Interviewer: The target is an IS110 family transposase from Corynebacterium.

Target sequence: MAYDFVIGMDVGKYFHHACVLDPQGRQVLSKRINQHEGSLRKIFGKFLTSDAEVLVVVDQPNNIGRLTVTVAQAIGADVRYLPGL

Starting antibody Fv, numbered sequentially along its heavy (H:) and light (L:) chains: VH: QVQLQQSGPGLVKPSGTLSLTCAVSGASISDLRGLSWVRQSPGRGLEWIGGIGRRGNIYYSPSLKSRVTMSVDQPKNQFSLHLTSVTAADTAVYYCARVVSGSFYWGQGTLVTVSS VL: DIQLTQSPSSLSVSVGDRVTITCRASQAIDTLIAWYQQKPGKAPKLLLYADTNLESGVPSRFSGSGSGTDFTLTISSLQPEDFATYYCQHHYQETFFGGGTKVEIK

The predicted pose of the binder on its target:
């Protein structure tokens, strides 16, 4: 599956670091995101345009990363775990 | 390479229906994720008319929603625009565009004049 | 519903000048502004996408910046082939265009 945006999430207890890449690997956005459903929906939703395929990549999918994974799946993004992200 | 070729009549009578077609080559329309129609006139600049998203969802500009329909003919690989009840205010250059990662790649444009 | 306001609507400049065009959104959009160049009789051509990224084949004298509500397109040293009209755009589910900025060579 080719993706229009890839969102790399460095997941933390209180904050996450989101890095968004285009299909050429260029950084579109780099931002700290609060560990909060509304904040996660806002950042992921910006890239789920009518035409876009979005992949969210997390470094920790369980425990502190579970909210991130759950929100990404709920809004229609694909999710992948990459250890050592 | 994906190419867009527009066709349709350049003259439409008032109260009639403006009908344009965008032929897609280099890929099946079912494999594309976004297609759109935009028009341009000296008085209004670029005005988005509507589009089809990656899952086949159709979005129309609120200002034109009551008069516009768009469709895909998969056997002919064509994306079409129909705008009803036209007036002189609908005179414009009409563009189809492919949408990729939120950016538009435009067809050649078709001038449509609404005149009796 | 989002309104994009470009300024200035037109400007006259000389070759070699630095040109800055602004696009202001009526509400915060944070990212995903594209910029297009259009010459008379031609379709718009993509210059920049996602605020700052150059489309392939676009000269490096073009750059973009901004966030929130305010976005800019900059031409660092204007060339004769750069006179044109420039449009900003935001695309999400619906698409919005700025009113355009005509760049004329003095």

Designer: All structures and outcomes here are computational predictions about the interface, not measurements.

Interviewer: What happens with H:R33N + L:N53V + L:H91N?

Designer: Predicted binding is reduced against the starting design, our reference. There, H:Arg33 in CDR-H1 forms a salt bridge with the target's Asp4, L:His91 in CDR-L3 hydrogen-bonds to its Ser50 and Asp51, and L:Asn53 only grazes the surface. Shorter, neutral asparagines may not sustain those bonds, but the mutant has no reliable pose to check.

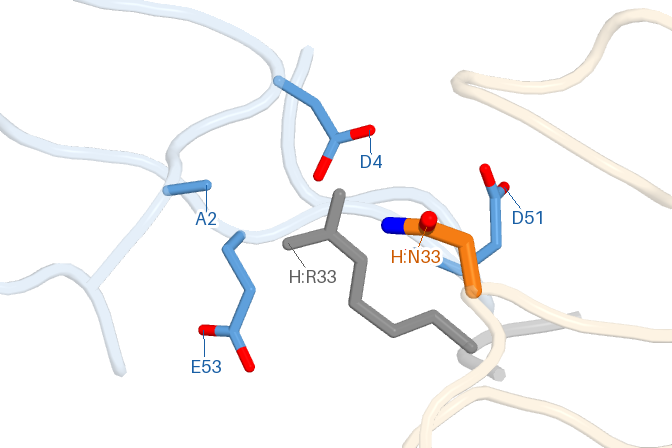
H:R33N overlaid on the reference pose near target Ala2, Asp4, Asp51 and Glu53, with the old side chain gray, the new one orange and target residues blue. Only one of the repeated predictions is pictured each time, with dashes for its possible hydrogen bonds; the description keeps to bonds found in a majority of the models.

Interviewer: And H:S101D + L:Y49V + L:Y92F?

Designer: Predicted binding is greatly reduced, and the placement is uncertain. Aspartate replaces a CDR-H3 serine bonded to the target's Asp4 and Asp51, so repulsion is plausible. Both tyrosines also lose their hydroxyls, where framework L:Tyr49 hydrogen-bonds to the target's Asp22 and L:Tyr92 to the Gly45 backbone. Any of these could matter.

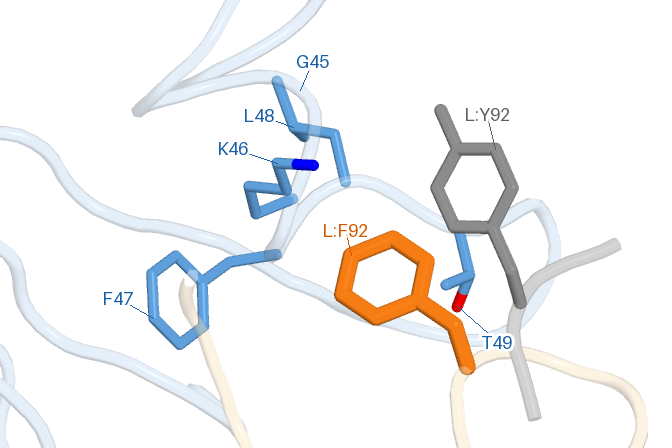
L:Y92F beside target residues Gly45 to Thr49.

Interviewer: How does H:R54L + L:A50F + L:Q93N fare?

Designer: It reduces predicted binding. H:Arg54 in CDR-H2 lies along the target's Asp51 to Glu53, an acidic stretch that probably suits arginine better than leucine. Phenylalanine may also crowd the target's Val28, which L:Ala50 touches, while L:Gln93 has little contact to lose. Without a dependable pose, these remain inferences.

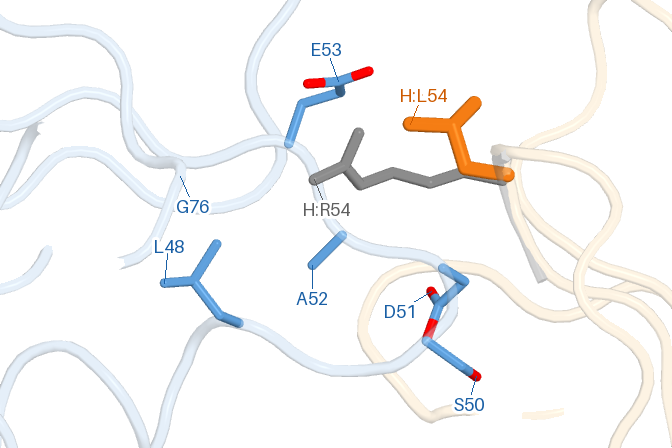
H:R54L overlaid on the reference pose near target Ser50 to Glu53.

Interviewer: What about H:R54L + L:D30E + L:L32W?

Designer: Again predicted binding is reduced, with no trustworthy pose. In CDR-L1, glutamate keeps the charge that pairs L:Asp30 with the target's Lys46 but lengthens its reach, and tryptophan adds bulk where L:Leu32 meets the target's Phe47. H:R54L recurs, though its other substitutions keep us from blaming it alone.

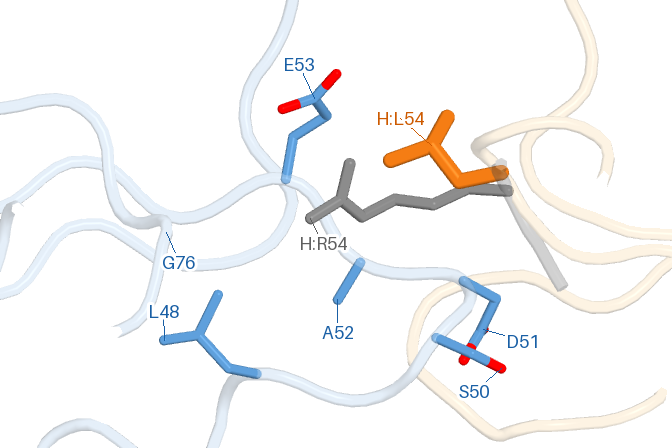
H:R54L with target Leu48, Ser50 to Glu53 and Gly76.

Interviewer: And L:L32N by itself?

Designer: That substitution reduces predicted binding. A polar amide replaces the leucine resting against the target's Phe47. Lost nonpolar contact may contribute in this reference, but the model cannot place the mutant well enough to say.

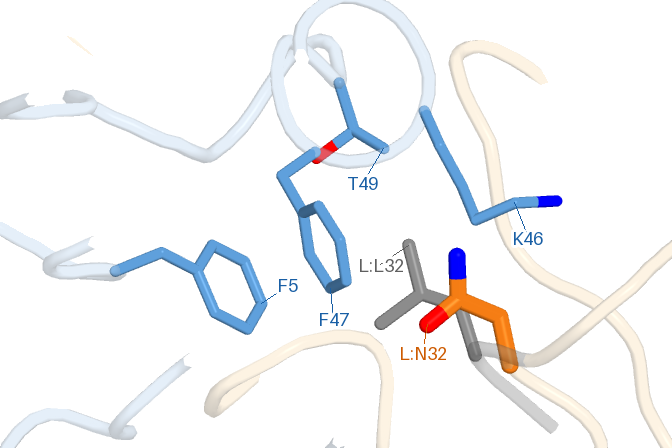
L:L32N near target Phe5, Lys46, Phe47 and Thr49.

Interviewer: What does H:R33K + H:S101F + L:N53F do?

Designer: Predicted binding is sharply reduced. Lysine keeps the charge of H:Arg33 but lacks its broad hydrogen-bonding group. Phenylalanine at H:101 cannot reproduce serine's side-chain bond to the target's Asp4, and another ring replaces the lightly engaged L:Asn53. No convincing pose emerges to separate these effects.

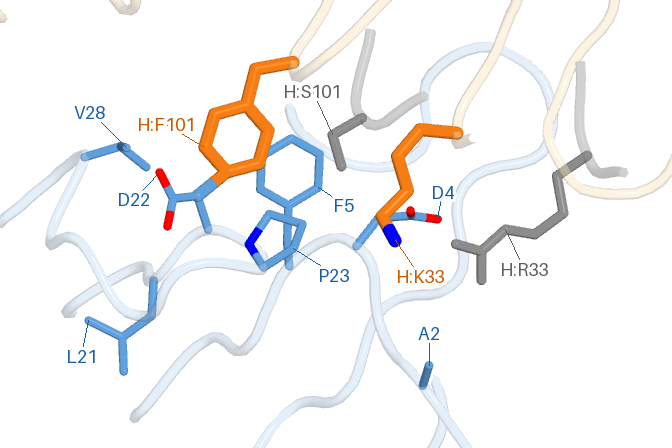
H:S101F and H:R33K near target Ala2, Asp4, Phe5 and Pro23.

Interviewer: Next, H:R55Y + L:T31M + L:Y92L?

Designer: This brings a large reduction in predicted binding, and an unresolved pose. In the reference, H:Arg55 brushes the target's Glu53 and L:Thr31 contacts its Phe47. L:Tyr92 does more, lying against the target's Leu48 and Thr49 and bonding to Gly45 and Ser50. Losing that ring and hydroxyl is a reasonable suspect, though not an isolated one.

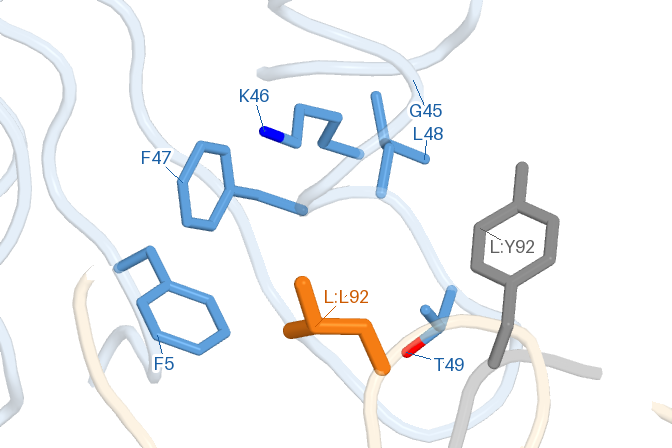
L:Y92L beside target Phe5 and Gly45 to Thr49.

Interviewer: And H:R33K + L:Y49D + L:L54Y?

Designer: Predicted binding is much reduced here too. Besides altering the arginine paired with the target's Asp4, it puts an acid where L:Tyr49 bonds to the target's Asp22, inviting repulsion. L:Leu54 holds the target's Arg26 through its backbone, which tyrosine could in principle also do. The new arrangement is too uncertain to interpret.

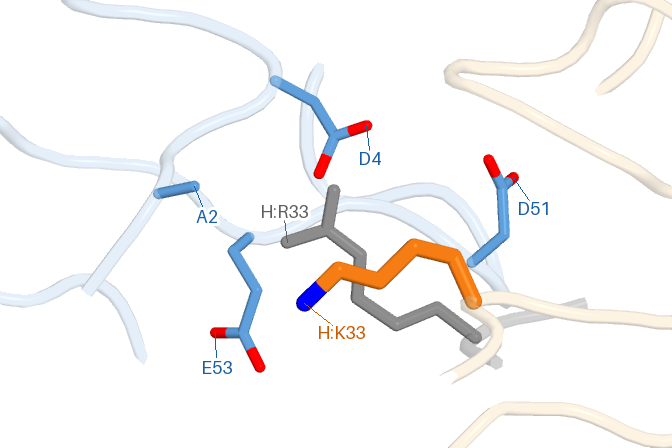
H:R33K overlaid on the reference pose near target Ala2, Asp4, Asp51 and Glu53.

Interviewer: What comes of H:S101R alone?

Designer: Predicted binding is improved, and this mutant becomes the reference. Serine's hydrogen bonds to the target's Asp4 give way to a salt bridge. Arginine keeps the contact with the target's Phe5 and the backbone bond to Asp51, and also reaches Pro23. A long, positive side chain appears to suit this acidic patch, outweighing losses such as the bond from L:Leu54 to the target's Arg26.

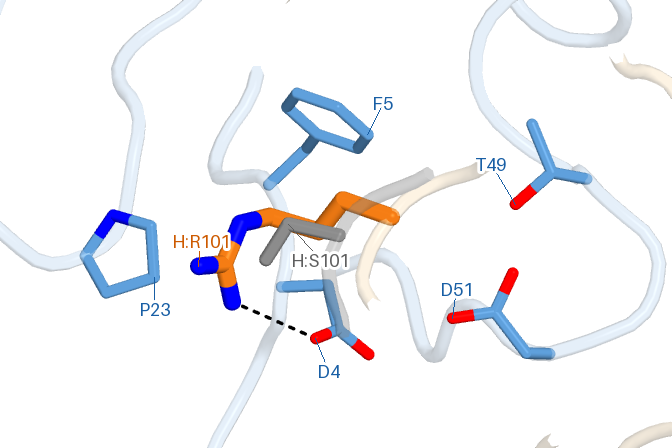
H:S101R with target Asp4, Phe5, Pro23, Thr49 and Asp51.

Interviewer: How about H:G53P?

Designer: It strongly reduces predicted binding, leaving no credible pose. H:Gly53 scarcely meets the target's Ser50 and Asp51, so its contacts don't explain this. Proline restricts the backbone and may distort CDR-H2, where neighbouring H:Arg54 bonds to the target's main chain.

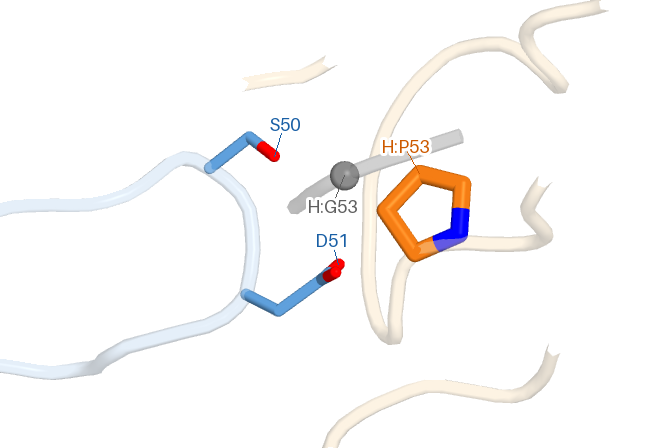
H:G53P beside target Ser50 and Asp51.

Interviewer: And H:R33H + H:Y59L + H:V100Y?

Designer: Predicted binding is heavily reduced. Histidine, usually neutral, is unlikely to keep the salt bridge from H:Arg33 to the target's Asp4. Leucine removes the H:Tyr59 ring from against the target's Ser50, and tyrosine enlarges a valine that hardly reaches its Asp51. With the pose undetermined, no single cause stands out.

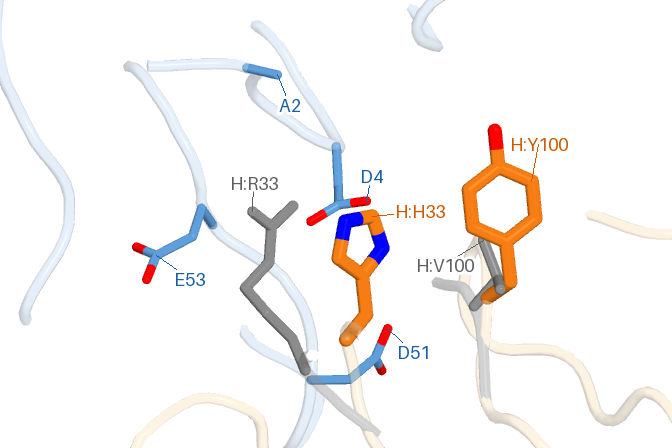
H:R33H and H:V100Y overlaid on the reference pose near target Ala2, Asp4, Asp51 and Glu53.

Interviewer: What about H:V99S + L:N53M + L:Q93D?

Designer: Predicted binding is greatly improved, and all three carry into the new reference. H:Ser99 still touches the target's Asp51 but adds a hydrogen bond that valine's side chain cannot make. In CDR-L2, flexible L:Met53 settles against the target's Arg26, Gln27 and Val28, a stretch asparagine only skimmed. L:Asp93 remains peripheral, like the glutamine. The new bond and packing probably help, but their shares are unknown.

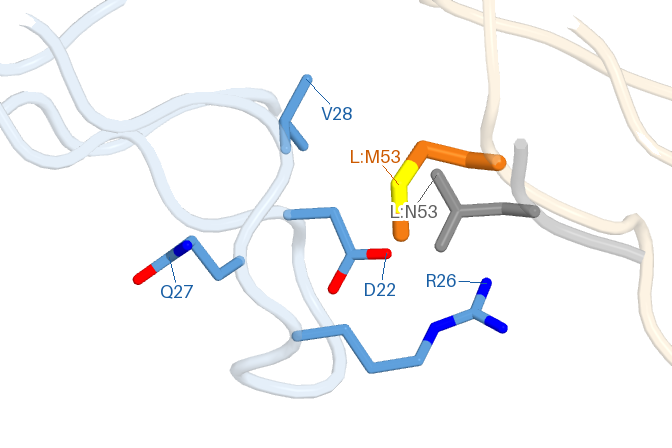
L:N53M with target Asp22, Arg26, Gln27 and Val28.

Interviewer: Then H:R33H on its own?

Designer: Predicted binding is reduced. Histidine hydrogen-bonds to the target's Asp4, but gives up arginine's salt bridge, its bond to the Ala2 backbone and its packing. H:Arg54 takes up Ala2 and Asp4 while losing its own salt bridge to the target's Glu53, and H:Ser99 loses its bond to Asp51. The compensation seems incomplete.

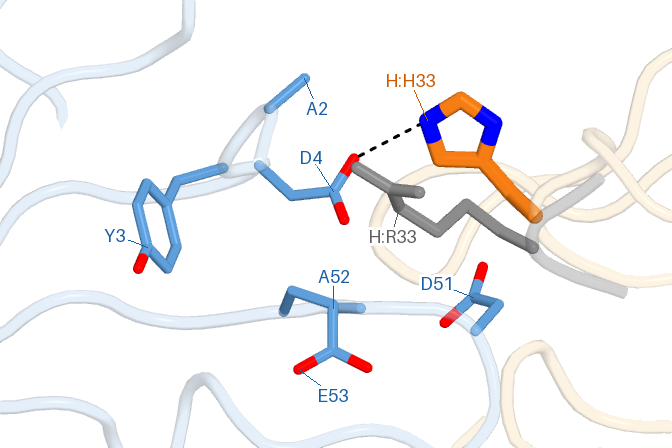
H:R33H near target Ala2 to Asp4 and Asp51 to Glu53.

Interviewer: And L:L32S?

Designer: Predicted binding is essentially unchanged, so the reference keeps leucine. Serine trades packing against the target's Phe5, Lys46 and Phe47 for a hydrogen bond to Lys46, which L:Thr31 now also leans on. H:Arg55 loses a salt bridge to the target's Glu53. The changes apparently balance, so this position need not be hydrophobic, although asparagine fares worse in the starting design.

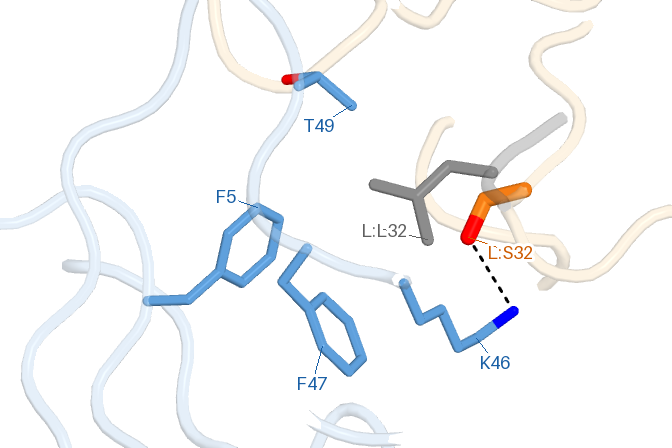
L:L32S near target Phe5, Lys46, Phe47 and Thr49.

Interviewer: What happens with H:R33H + H:V100Y + H:F104Y?

Designer: This improves predicted binding and becomes the reference. H:Tyr100 replaces valine's backbone bond to the target's Asp51 with packing against Pro23 and a hydrogen bond to Gln24, using both ring and hydroxyl. H:His33 bonds to the target's Ala2 and Asp4 and touches Glu53, although both it and H:Arg101 lack the former salt bridges to Asp4. H:Tyr104 just approaches the target's Asp51, where phenylalanine has no stable contact.

Since H:R33H alone is unfavorable, the tyrosines presumably offset or accommodate it. Context matters, as H:R33H + H:V100Y fares poorly alongside H:Y59L in an earlier reference.

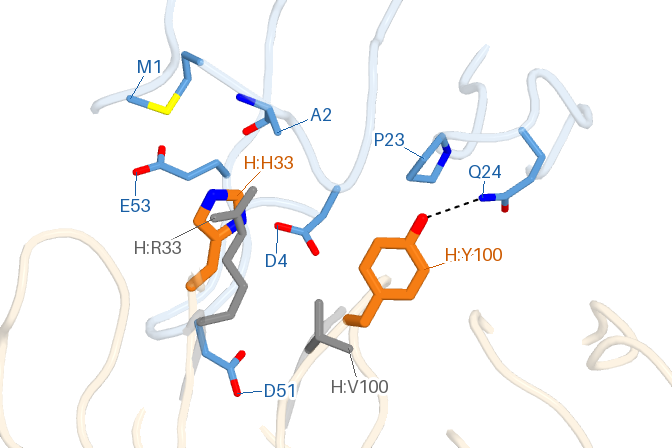
H:R33H and H:V100Y with target Ala2, Asp4, Pro23, Gln24, Asp51 and Glu53.

Interviewer: And H:Y59Q + H:Y100I + L:Y92F?

Designer: Predicted binding is greatly reduced. H:Gln59 loses the contact with the target's Ser50, H:Ile100 loses those with Pro23 and Gln24, and L:Phe92 barely reaches Thr49, without the backbone bonds to Ser50. H:Arg101 regains its salt bridge to the target's Asp4, apparently too little to compensate. The tyrosines seem valuable together, but this doesn't rank them.

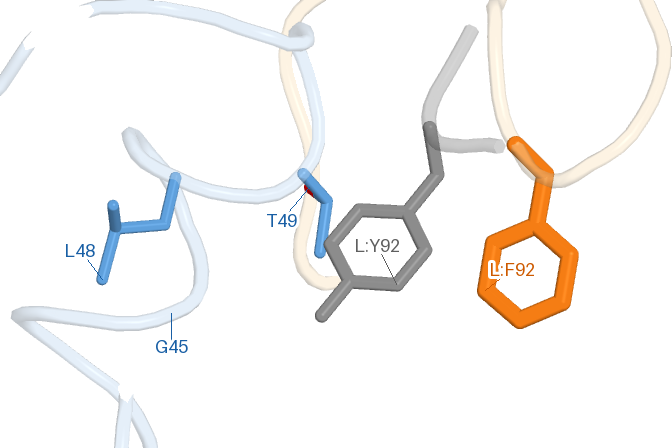
L:Y92F near target Gly45, Leu48 and Thr49.

Interviewer: Which design is best overall?

Designer: The one carrying H:R33H + H:V99S + H:V100Y + H:S101R + H:F104Y + L:N53M + L:Q93D. Its predicted binding is greatly improved over the start, with a confidently modelled interface.

Its sequence: VH: QVQLQQSGPGLVKPSGTLSLTCAVSGASISDLHGLSWVRQSPGRGLEWIGGIGRRGNIYYSPSLKSRVTMSVDQPKNQFSLHLTSVTAADTAVYYCARSYRGSYYWGQGTLVTVSS VL: DIQLTQSPSSLSVSVGDRVTITCRASQAIDTLIAWYQQKPGKAPKLLLYADTMLESGVPSRFSGSGSGTDFTLTISSLQPEDFATYYCQHHYDETFFGGGTKVEIK

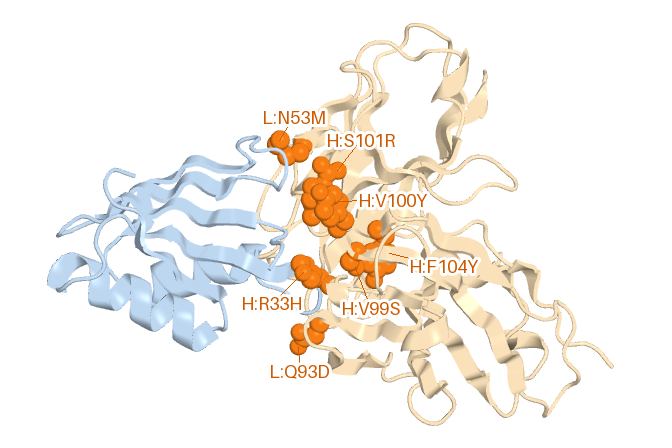
The whole final complex, with the target pale blue, the binder pale orange and side chains that differ from the start as orange spheres.

Interviewer: So what does this target want from a binder?

Designer: The predictions favor positive charges and hydrogen-bond donors facing its acidic residues. H:Arg54 and H:Arg55 pair with the target's Glu53, and H:Arg101 ends up paired with Asp22, albeit near the like-charged Arg26. H:Ser99 and L:His91 bond to the target's Asp51. Opposite its Asp4, H:33 favors arginine when changed alone, with histidine accepted alongside H:Tyr100 and H:Tyr104.

They also favor tyrosines at H:59 and L:92 around the target's Ser50 loop, at H:100 by Pro23 and Gln24, and at L:49 by Asp22. Methionine suits L:53, along the target's Arg26 to Val28, while L:32 accepts leucine or serine.

They argue against proline at H:53 and, less firmly because the substitutions come in groups, against removing those tyrosines, putting leucine at H:54, or placing acids opposite the target's Asp4 and Asp22.